Designing a nanobody against a phage terminase small subunit

The target is the small subunit of a P27 family phage terminase from Bacillota.

Target sequence: MLTDKKITIRTNKIRNETIEKMRSLGVYREEFAIPIQRYADMRMQYDILCKTWRETGCKVTEKYTNKAGATNVRKAPLYLSMENLRRELIEMENLFGLTPKGLKAIKSKGLEQGKKSALGEALEKLEHKS

Starting nanobody, numbered sequentially along the chain: QVQLQESGGGSVQAGGSLRLSCVASGSTGSILRMDWYRQAPGKQRELVAGIFNNGMIIYGDFVKGRFTISRDNAKNTVYLQMDSLKPEDTAVYYCAAWAAEDDGELERYWGHGTQVTVSS

Folding the sequences together gives this model.
């Protein structure tokens, strides 16, 4: 279950960048740590899919011929995989307040982090010391 | 550094089956995805299938349903089961990997390839 150190370096970079952006928008909470880690993992997978897509000609569709001899067009399988993962990533970004729509939704429900509590400040200091 | 070694290629009649294997060695823990690609003479290299370290599978164009990728994590080995082979499947098949490096950047690794020939 232990993740390789090199993989951890990459996912930590994405995770920390995401946390910093959420903090700058006032929407970060420590309770989001696990979902943010999952997001970082998915971002890494998406980056690899994009590299693969560029390597294989940036195909969006493919032709296929049915048994009757008719040729039709459908989404290329790699593009479909990218589209599915992209959709999930966008949904997570909305939930994290990292889009205008998501940020507005958080603020309209009063869910943004307001004044820091004494506990929140203490935890922040411990995080920086570590 | 990751090294990849393919095996299992050969000649087969149309309609037949082959199973390719690719063994990874070196810094295998840093591998994020292992892939099969193929390249026929005069054609561009094309993705056949890939499998991420978490088990998520992707397929290239036109091969889903006839080809199955799988992985044995204990042996650092990825397999490509190829069924219902057609002469159009004749190509050199390459194992490939995306791996993280010391700086967290992604690096691409390739094997030497194994020939698959499908006779009509």
């Amino acid at each position: 279950m232990l993740t390789d150190k090199k993989i951890t370096i990459r996912t930590n970079k994405i995770r920390n960048e995401t946390i910093e952006k959420m903090r700058s928008l006032g929407v970060y909470r420590e309770e989001f740590a696990i979902p943010i880690q999952r997001y970082a993992d998915m971002r890494m997978q998406y980056d690899i899919l994009c590299k693969t897509w560029r390597e294989t000609g940036c195909k969006v569709t493919e032709k296929y011929t049915n048994k009757a001899g008719a040729t039709n067009v459908r989404k290329a399988p790699l593009y479909l995989s990218m589209e599915n993962l992209r959709r999930e990533l966008i949904e997570m970004e909305n939930l994290f307040g990292l889009t205008p729509k998501g940020l507005k939704a958080i603020k309209s429900k009063g869910l943004e982090q307001g004044k820091k509590s004494a506990l929140g400040e203490a935890l922040e200091k411990l995080e920086h010391k570590s | 550094q990751v090294q990849l070694q393919e095996s299992g290629g050969g000649s087969v009649q149309a309609g037949g089956s082959l199973r390719l294997s690719c063994v990874a060695s070196g810094s295998t823990g840093s591998i994020l995805r292992m892939d099969w690609y193929r390249q026929a003479p005069g054609k561009q290299r094309e993705l056949v299938a890939g499998i991420f370290n978490n088990g998520m599978i992707i397929y290239g164009d036109f091969v889903k349903g006839r080809f199955t990728i799988s992985r044995d994590n204990a042996k650092n080995t990825v397999y490509l089961q190829m069924d219902s082979l057609k002469p159009e499947d004749t190509a050199v098949y390459y194992c490939a990997a995306w791996a993280a490096e010391d700086d967290g950047e992604l690096e691409r690794y390739w094997g030497h390839g194994t020939q698959v020939t499908v006779s009509s």

All structures and outcomes here are computed predictions, not experimental measurements.

1. In the nanobody, S30 rests against target K6, E101 grazes that lysine, and D102 forms a salt bridge with it. What happens with S30->R, E101->Q and D102->L? Result: The calculation strongly disfavors this variant relative to the starting design, which remains the incumbent. No reliable pose emerges. Removing two acids and adding an arginine near a lysine may create repulsion.

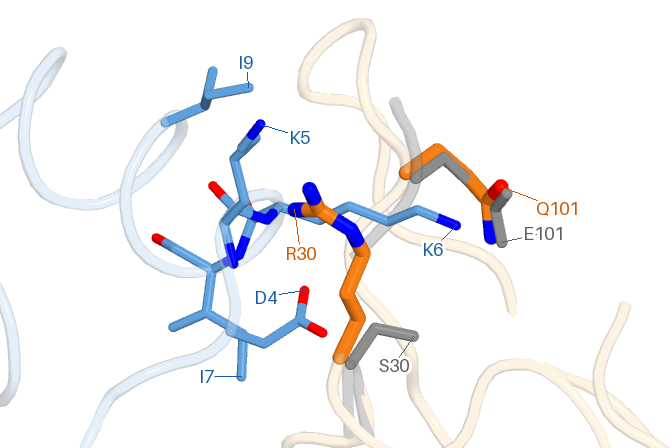
S30->R and E101->Q near target K6 and I7, with old side chains gray, new ones orange and target residues blue. Each close-up shows one of several predicted models, with close polar atoms joined by dashes; some don't hold up in repeat predictions, and the text doesn't count them.

2. S27 skims target K6, the backbone of G104 hydrogen-bonds to target R10, and R108 pairs with target E55. How do S27->D, G104->L and R108->P fare? Result: They are strongly disfavored, and the binding mode is uncertain. Proline cannot keep the salt bridge and may distort the CDR3 loop, though its effect is not isolated.

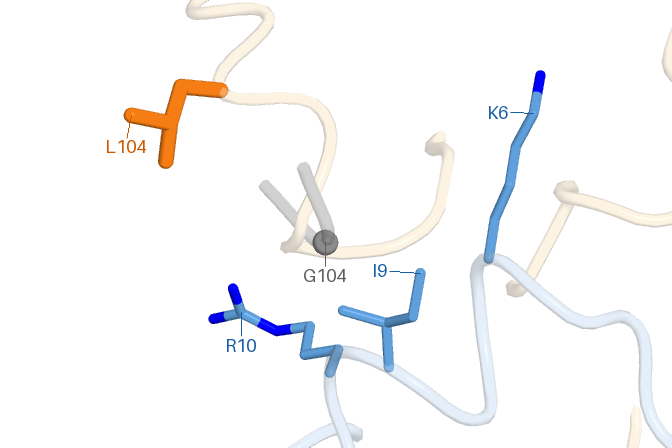
G104->L near target K6, I9 and R10.

3. L32 packs against target I7, M44 and I48, F52 against target Q45, I48 and L49, and Y59 brushes target P77 and L78. What about L32->W, F52->N and Y59->V? Result: The calculation comes down heavily against them, finding no dependable pose. Enlarging one hydrophobic side chain while making another polar may spoil the fit around target I48.

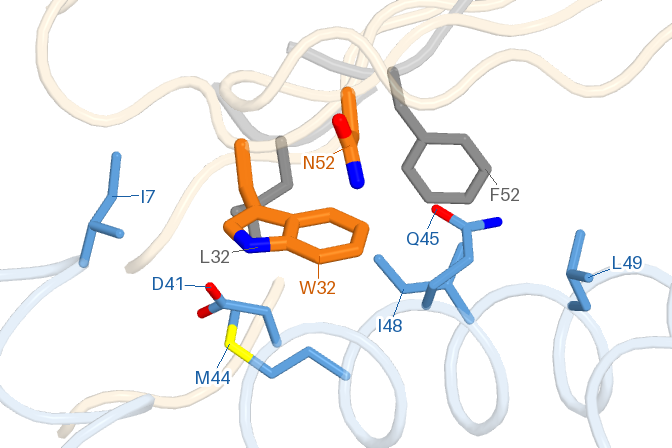
L32->W and F52->N near target M44, Q45, I48 and L49.

4. L32 sits on that hydrophobic patch, while E101 and D102 lie by target K6. What follows from L32->Y, E101->D and D102->Y? Result: This variant is also strongly disfavored and cannot be placed confidently. An aromatic ring may be too large for position 32, but the other mutations could contribute.

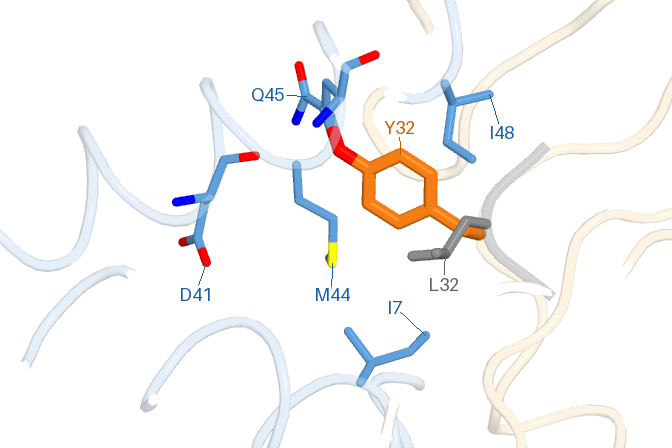
L32->Y near target I7, M44 and I48.

5. G104 meets target R10 through its backbone. What does G104->Y do alone? Result: It is disfavored by the calculation, with no trustworthy pose. This part of CDR3 may accommodate a bulky ring poorly.

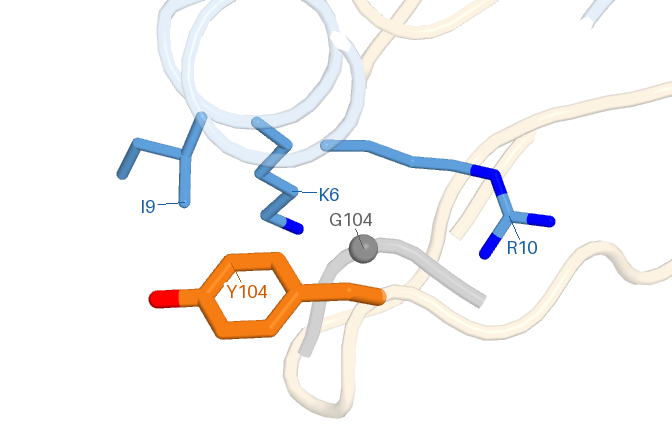
G104->Y near target K6, I9 and R10.

6. R33 hydrogen-bonds to target T52, N54 hydrogen-bonds to target Q45, and D102 pairs with target K6. How do R33->P, N54->S and D102->G compare? Result: The calculation disfavors them and leaves the pose unresolved. Three polar contacts are disturbed together, and proline and glycine may alter the loops, so no single cause stands out.

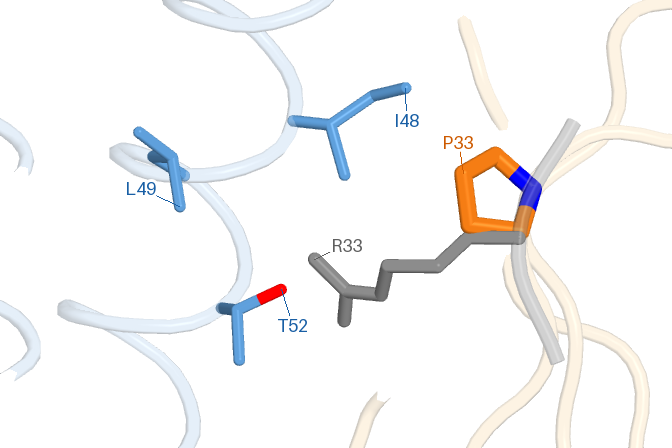
R33->P near target I48, L49 and T52.

7. F52, in CDR2, lies across target Q45, I48 and L49. What does adding a hydroxyl with F52->Y change? Result: The variant is favored and becomes the incumbent. Y52 packs on target Q45 and hydrogen-bonds to its backbone, while binder L47 gains contact with target L78. These gains apparently outweigh the ring's lost packing on target I48 and L49.

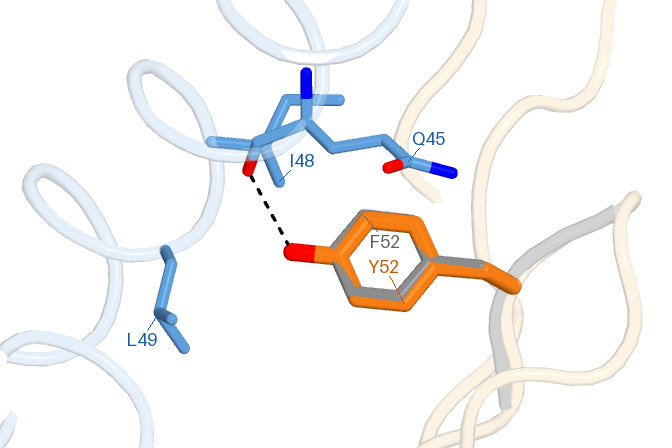
F52->Y near target Q45, I48 and L49.

8. Y52 now bonds to target Q45, N53 grazes target I7, and G104 bonds to target R10. What comes of Y52->F, N53->R and G104->Y? Result: They are strongly disfavored, with no credible pose, so Y52 stays. The set repeats G104->Y, already unfavorable alone, and removes the new hydrogen bond; both probably contribute.

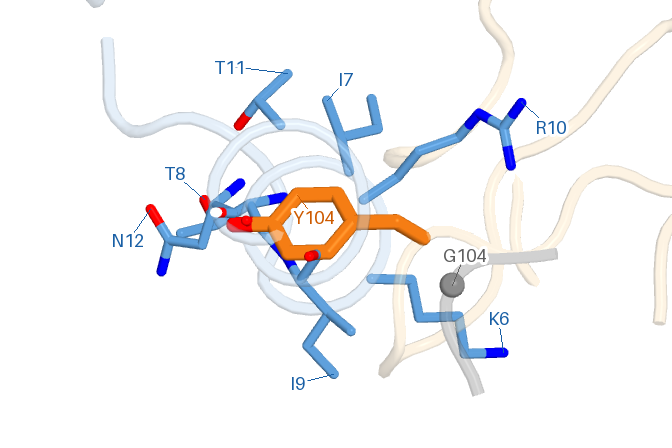
G104->Y near target K6, I9 and R10.

9. R33 bonds to target T52, Y52 bonds to target Q45, and I58 touches target L49 and L78. How do R33->F, Y52->F and I58->V fare? Result: The calculation favors them, and all three are carried forward. F33 packs on target I48, F52 again covers target Q45, I48 and L49, and V58 keeps target L49. Binder W98 gains a hydrogen bond to target T52. Fuller burial of the exposed hydrophobic helix face is a plausible explanation, though no mutation can be credited alone.

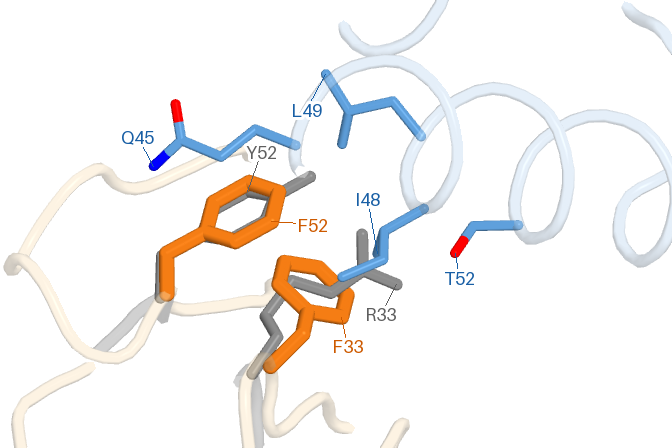
Y52->F and R33->F near target Q45, I48, L49 and T52.

10. N54 bonds to target Q45, W98 packs on target I48 and K51 and bonds to target T52, and A100 touches target K6 and I7. What about N54->D, W98->I and A100->V? Result: This variant is favored and takes over as incumbent. D54 keeps the hydrogen bond, I98 keeps the packing, and V100 also reaches target R10. Binder L106 adds packing on target D47 and a backbone bond to target K51, and binder R108 bonds to target T52. CDR3 seems to settle more closely, offsetting losses such as the bond from binder Y37 to target E55.

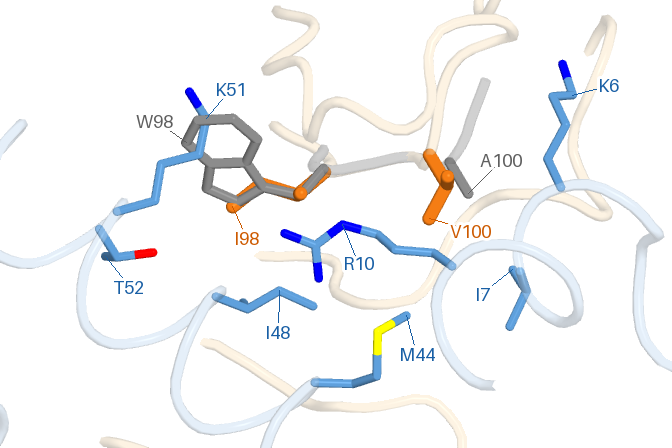
W98->I and A100->V near target K6, I7, R10, I48 and K51.

11. D102 still forms its salt bridge with target K6. What is the effect of D102->F? Result: The calculation finds little difference, and the incumbent stays. F102 only brushes the lysine, suggesting that the salt bridge adds little to predicted binding here, perhaps because water competes for both charges.

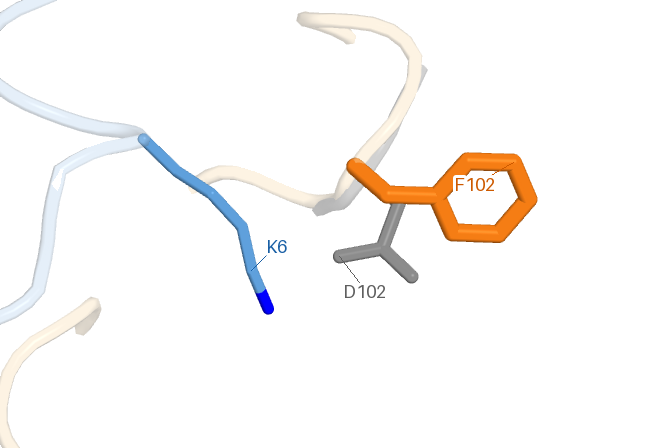
D102->F beside target K6.

12. S30 touches target K6, L32 target I7 and I48, and I98 target I48 and K51. What happens with S30->L, L32->I and I98->F? Result: The combination is strongly disfavored. L30 adds target T3, I32 exchanges target I7 for M44, and F98 keeps its partners. However, binder L106 and R108 lose the contacts gained in variant 10, possibly because the ring at 98 displaces them.

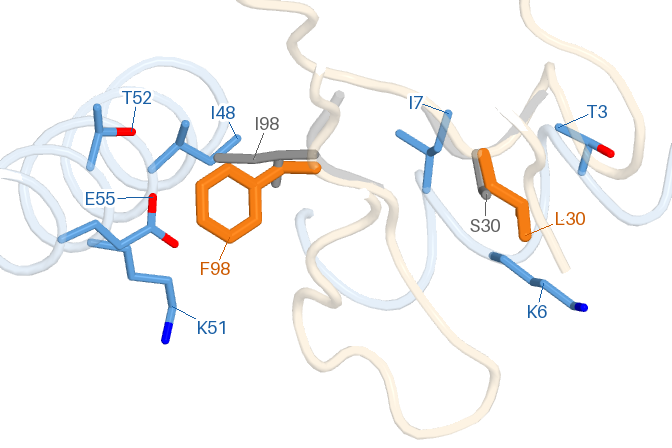
S30->L and I98->F near target T3, K6, I48 and K51.

13. I98 rests on target I48 and K51. What does restoring tryptophan alone, I98->W, do? Result: The calculation disfavors it. W98 regains its bond to target T52, as binder Y37 does to target E55, but the same L106 and R108 contacts vanish. This isolates isoleucine's advantage: a smaller side chain probably lets the rest of CDR3 approach the helix.

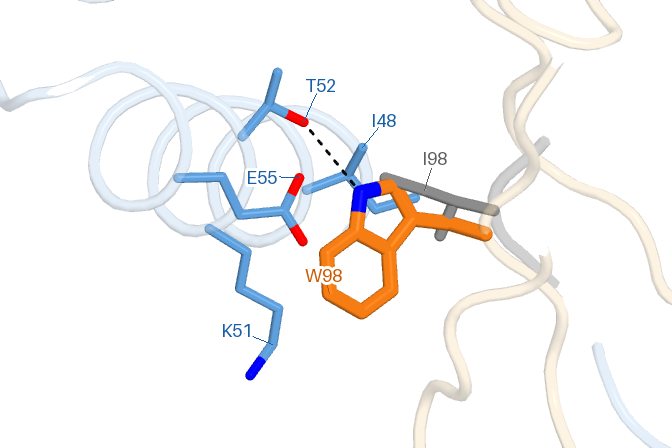
I98->W near target I48, K51, T52 and E55.

14. L32 and F52 pack around target I48, and G104 bonds to target R10. How do L32->A, F52->I and G104->S compare? Result: They are neither favored nor disfavored, so the incumbent is kept. A32 loses target I7 and I52 loses target L49, while S104 retains the backbone bond, packs on target R10 and hydrogen-bonds to target K13. Gains and losses may cancel.

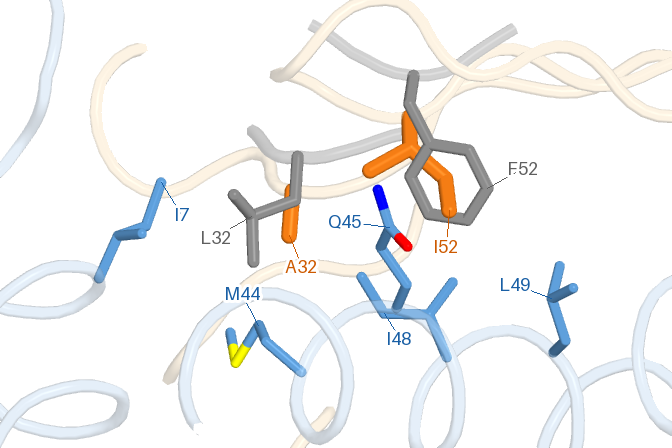
F52->I and L32->A near target I7, Q45, I48 and L49.

15. S30 lies against target K6, F52 covers target Q45, I48 and L49, and G104 meets target R10. What follows from S30->W, F52->Q and G104->E? Result: The calculation strongly disfavors this variant and cannot place it reliably. As in variant 3, a polar amide replaces the ring over a largely hydrophobic surface, though added bulk at 30 or 104 could also matter.

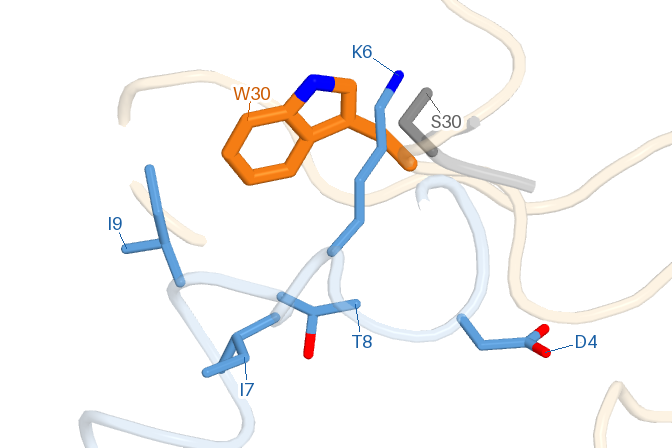
S30->W near target D4, K6 and I7.

16. S30 touches target K6, F52 spans target Q45, I48 and L49, and V100 contacts target K6, I7 and R10. What about S30->N, F52->Y and V100->W? Result: They are strongly disfavored, with no convincing pose. Since tyrosine at 52 helped earlier, crowding by W100 is a reasonable suspect, but the surrounding residues have changed since then.

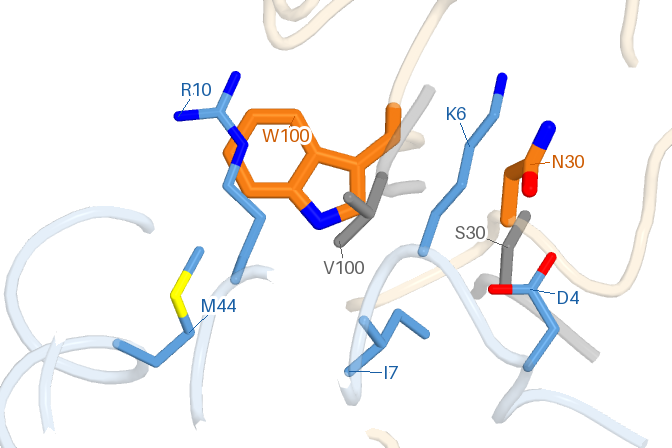
V100->W and S30->N near target K6, I7 and R10.

17. I31 grazes target I7, I98 packs on target I48 and K51, and G104 bonds to target R10. How do I31->S, I98->V and G104->L fare? Result: The variant is disfavored by the calculation. S31 makes no stable contact, V98 loses target K51, and binder V58 loses target L49. L104 keeps the backbone bond and adds target I9, and binder D61 switches its salt bridge from target K59 to R74. Valine may be too short at 98, although it is not tested alone.

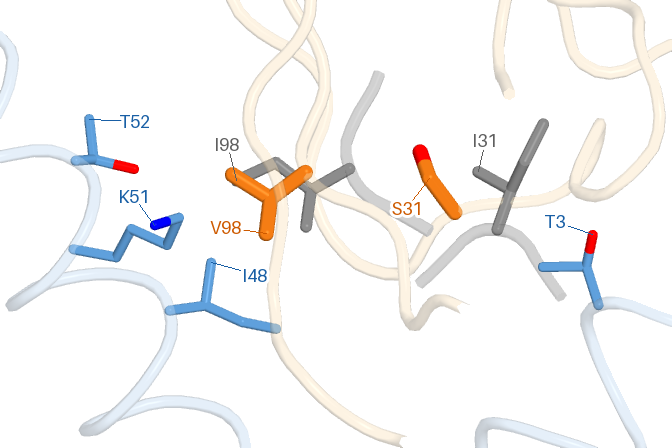
I98->V and I31->S near target T3, I48 and K51.

The best design is variant 10, which the calculation strongly favors over the start and models with a confident interface. Its net mutations are R33->F, N54->D, I58->V, W98->I and A100->V.

Final sequence: QVQLQESGGGSVQAGGSLRLSCVASGSTGSILFMDWYRQAPGKQRELVAGIFNDGMIVYGDFVKGRFTISRDNAKNTVYLQMDSLKPEDTAVYYCAAIAVEDDGELERYWGHGTQVTVSS

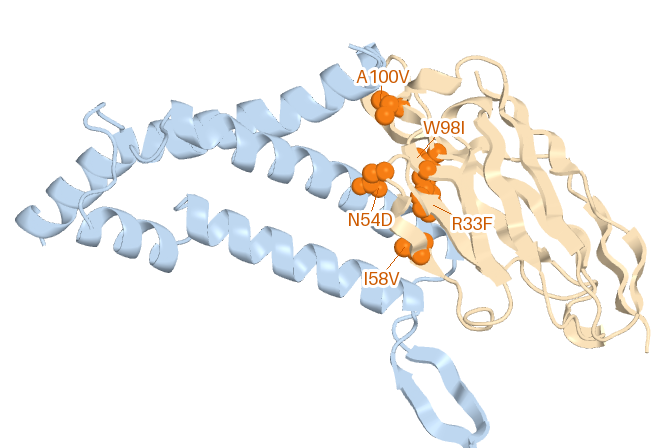
The final complex, with the target pale blue, the binder pale orange and side chains that differ from the start as orange spheres.

The predictions favor a binder that covers the helix face around target I48 and L49 with well-fitted hydrophobic side chains: L32, F33, F52, V58, I98 and L106, with V100 against target K6, I7 and R10. Position 98 prefers isoleucine to tryptophan, while 52 can accept tyrosine or isoleucine in some settings. Polar contacts border this core: binder D54 to target Q45, binder R108 to target T52 and E55, and the backbone of a small residue at 104 to target R10. The salt bridge from binder D102 appears dispensable.

The predictions argue against tryptophan at 98 and tyrosine at 104, each tested alone. With less certainty, since these appeared only in combinations, they also discourage larger residues at 30, aromatic rings at 32, 98 or 100, polar amides at 52, and proline at 33 or 108.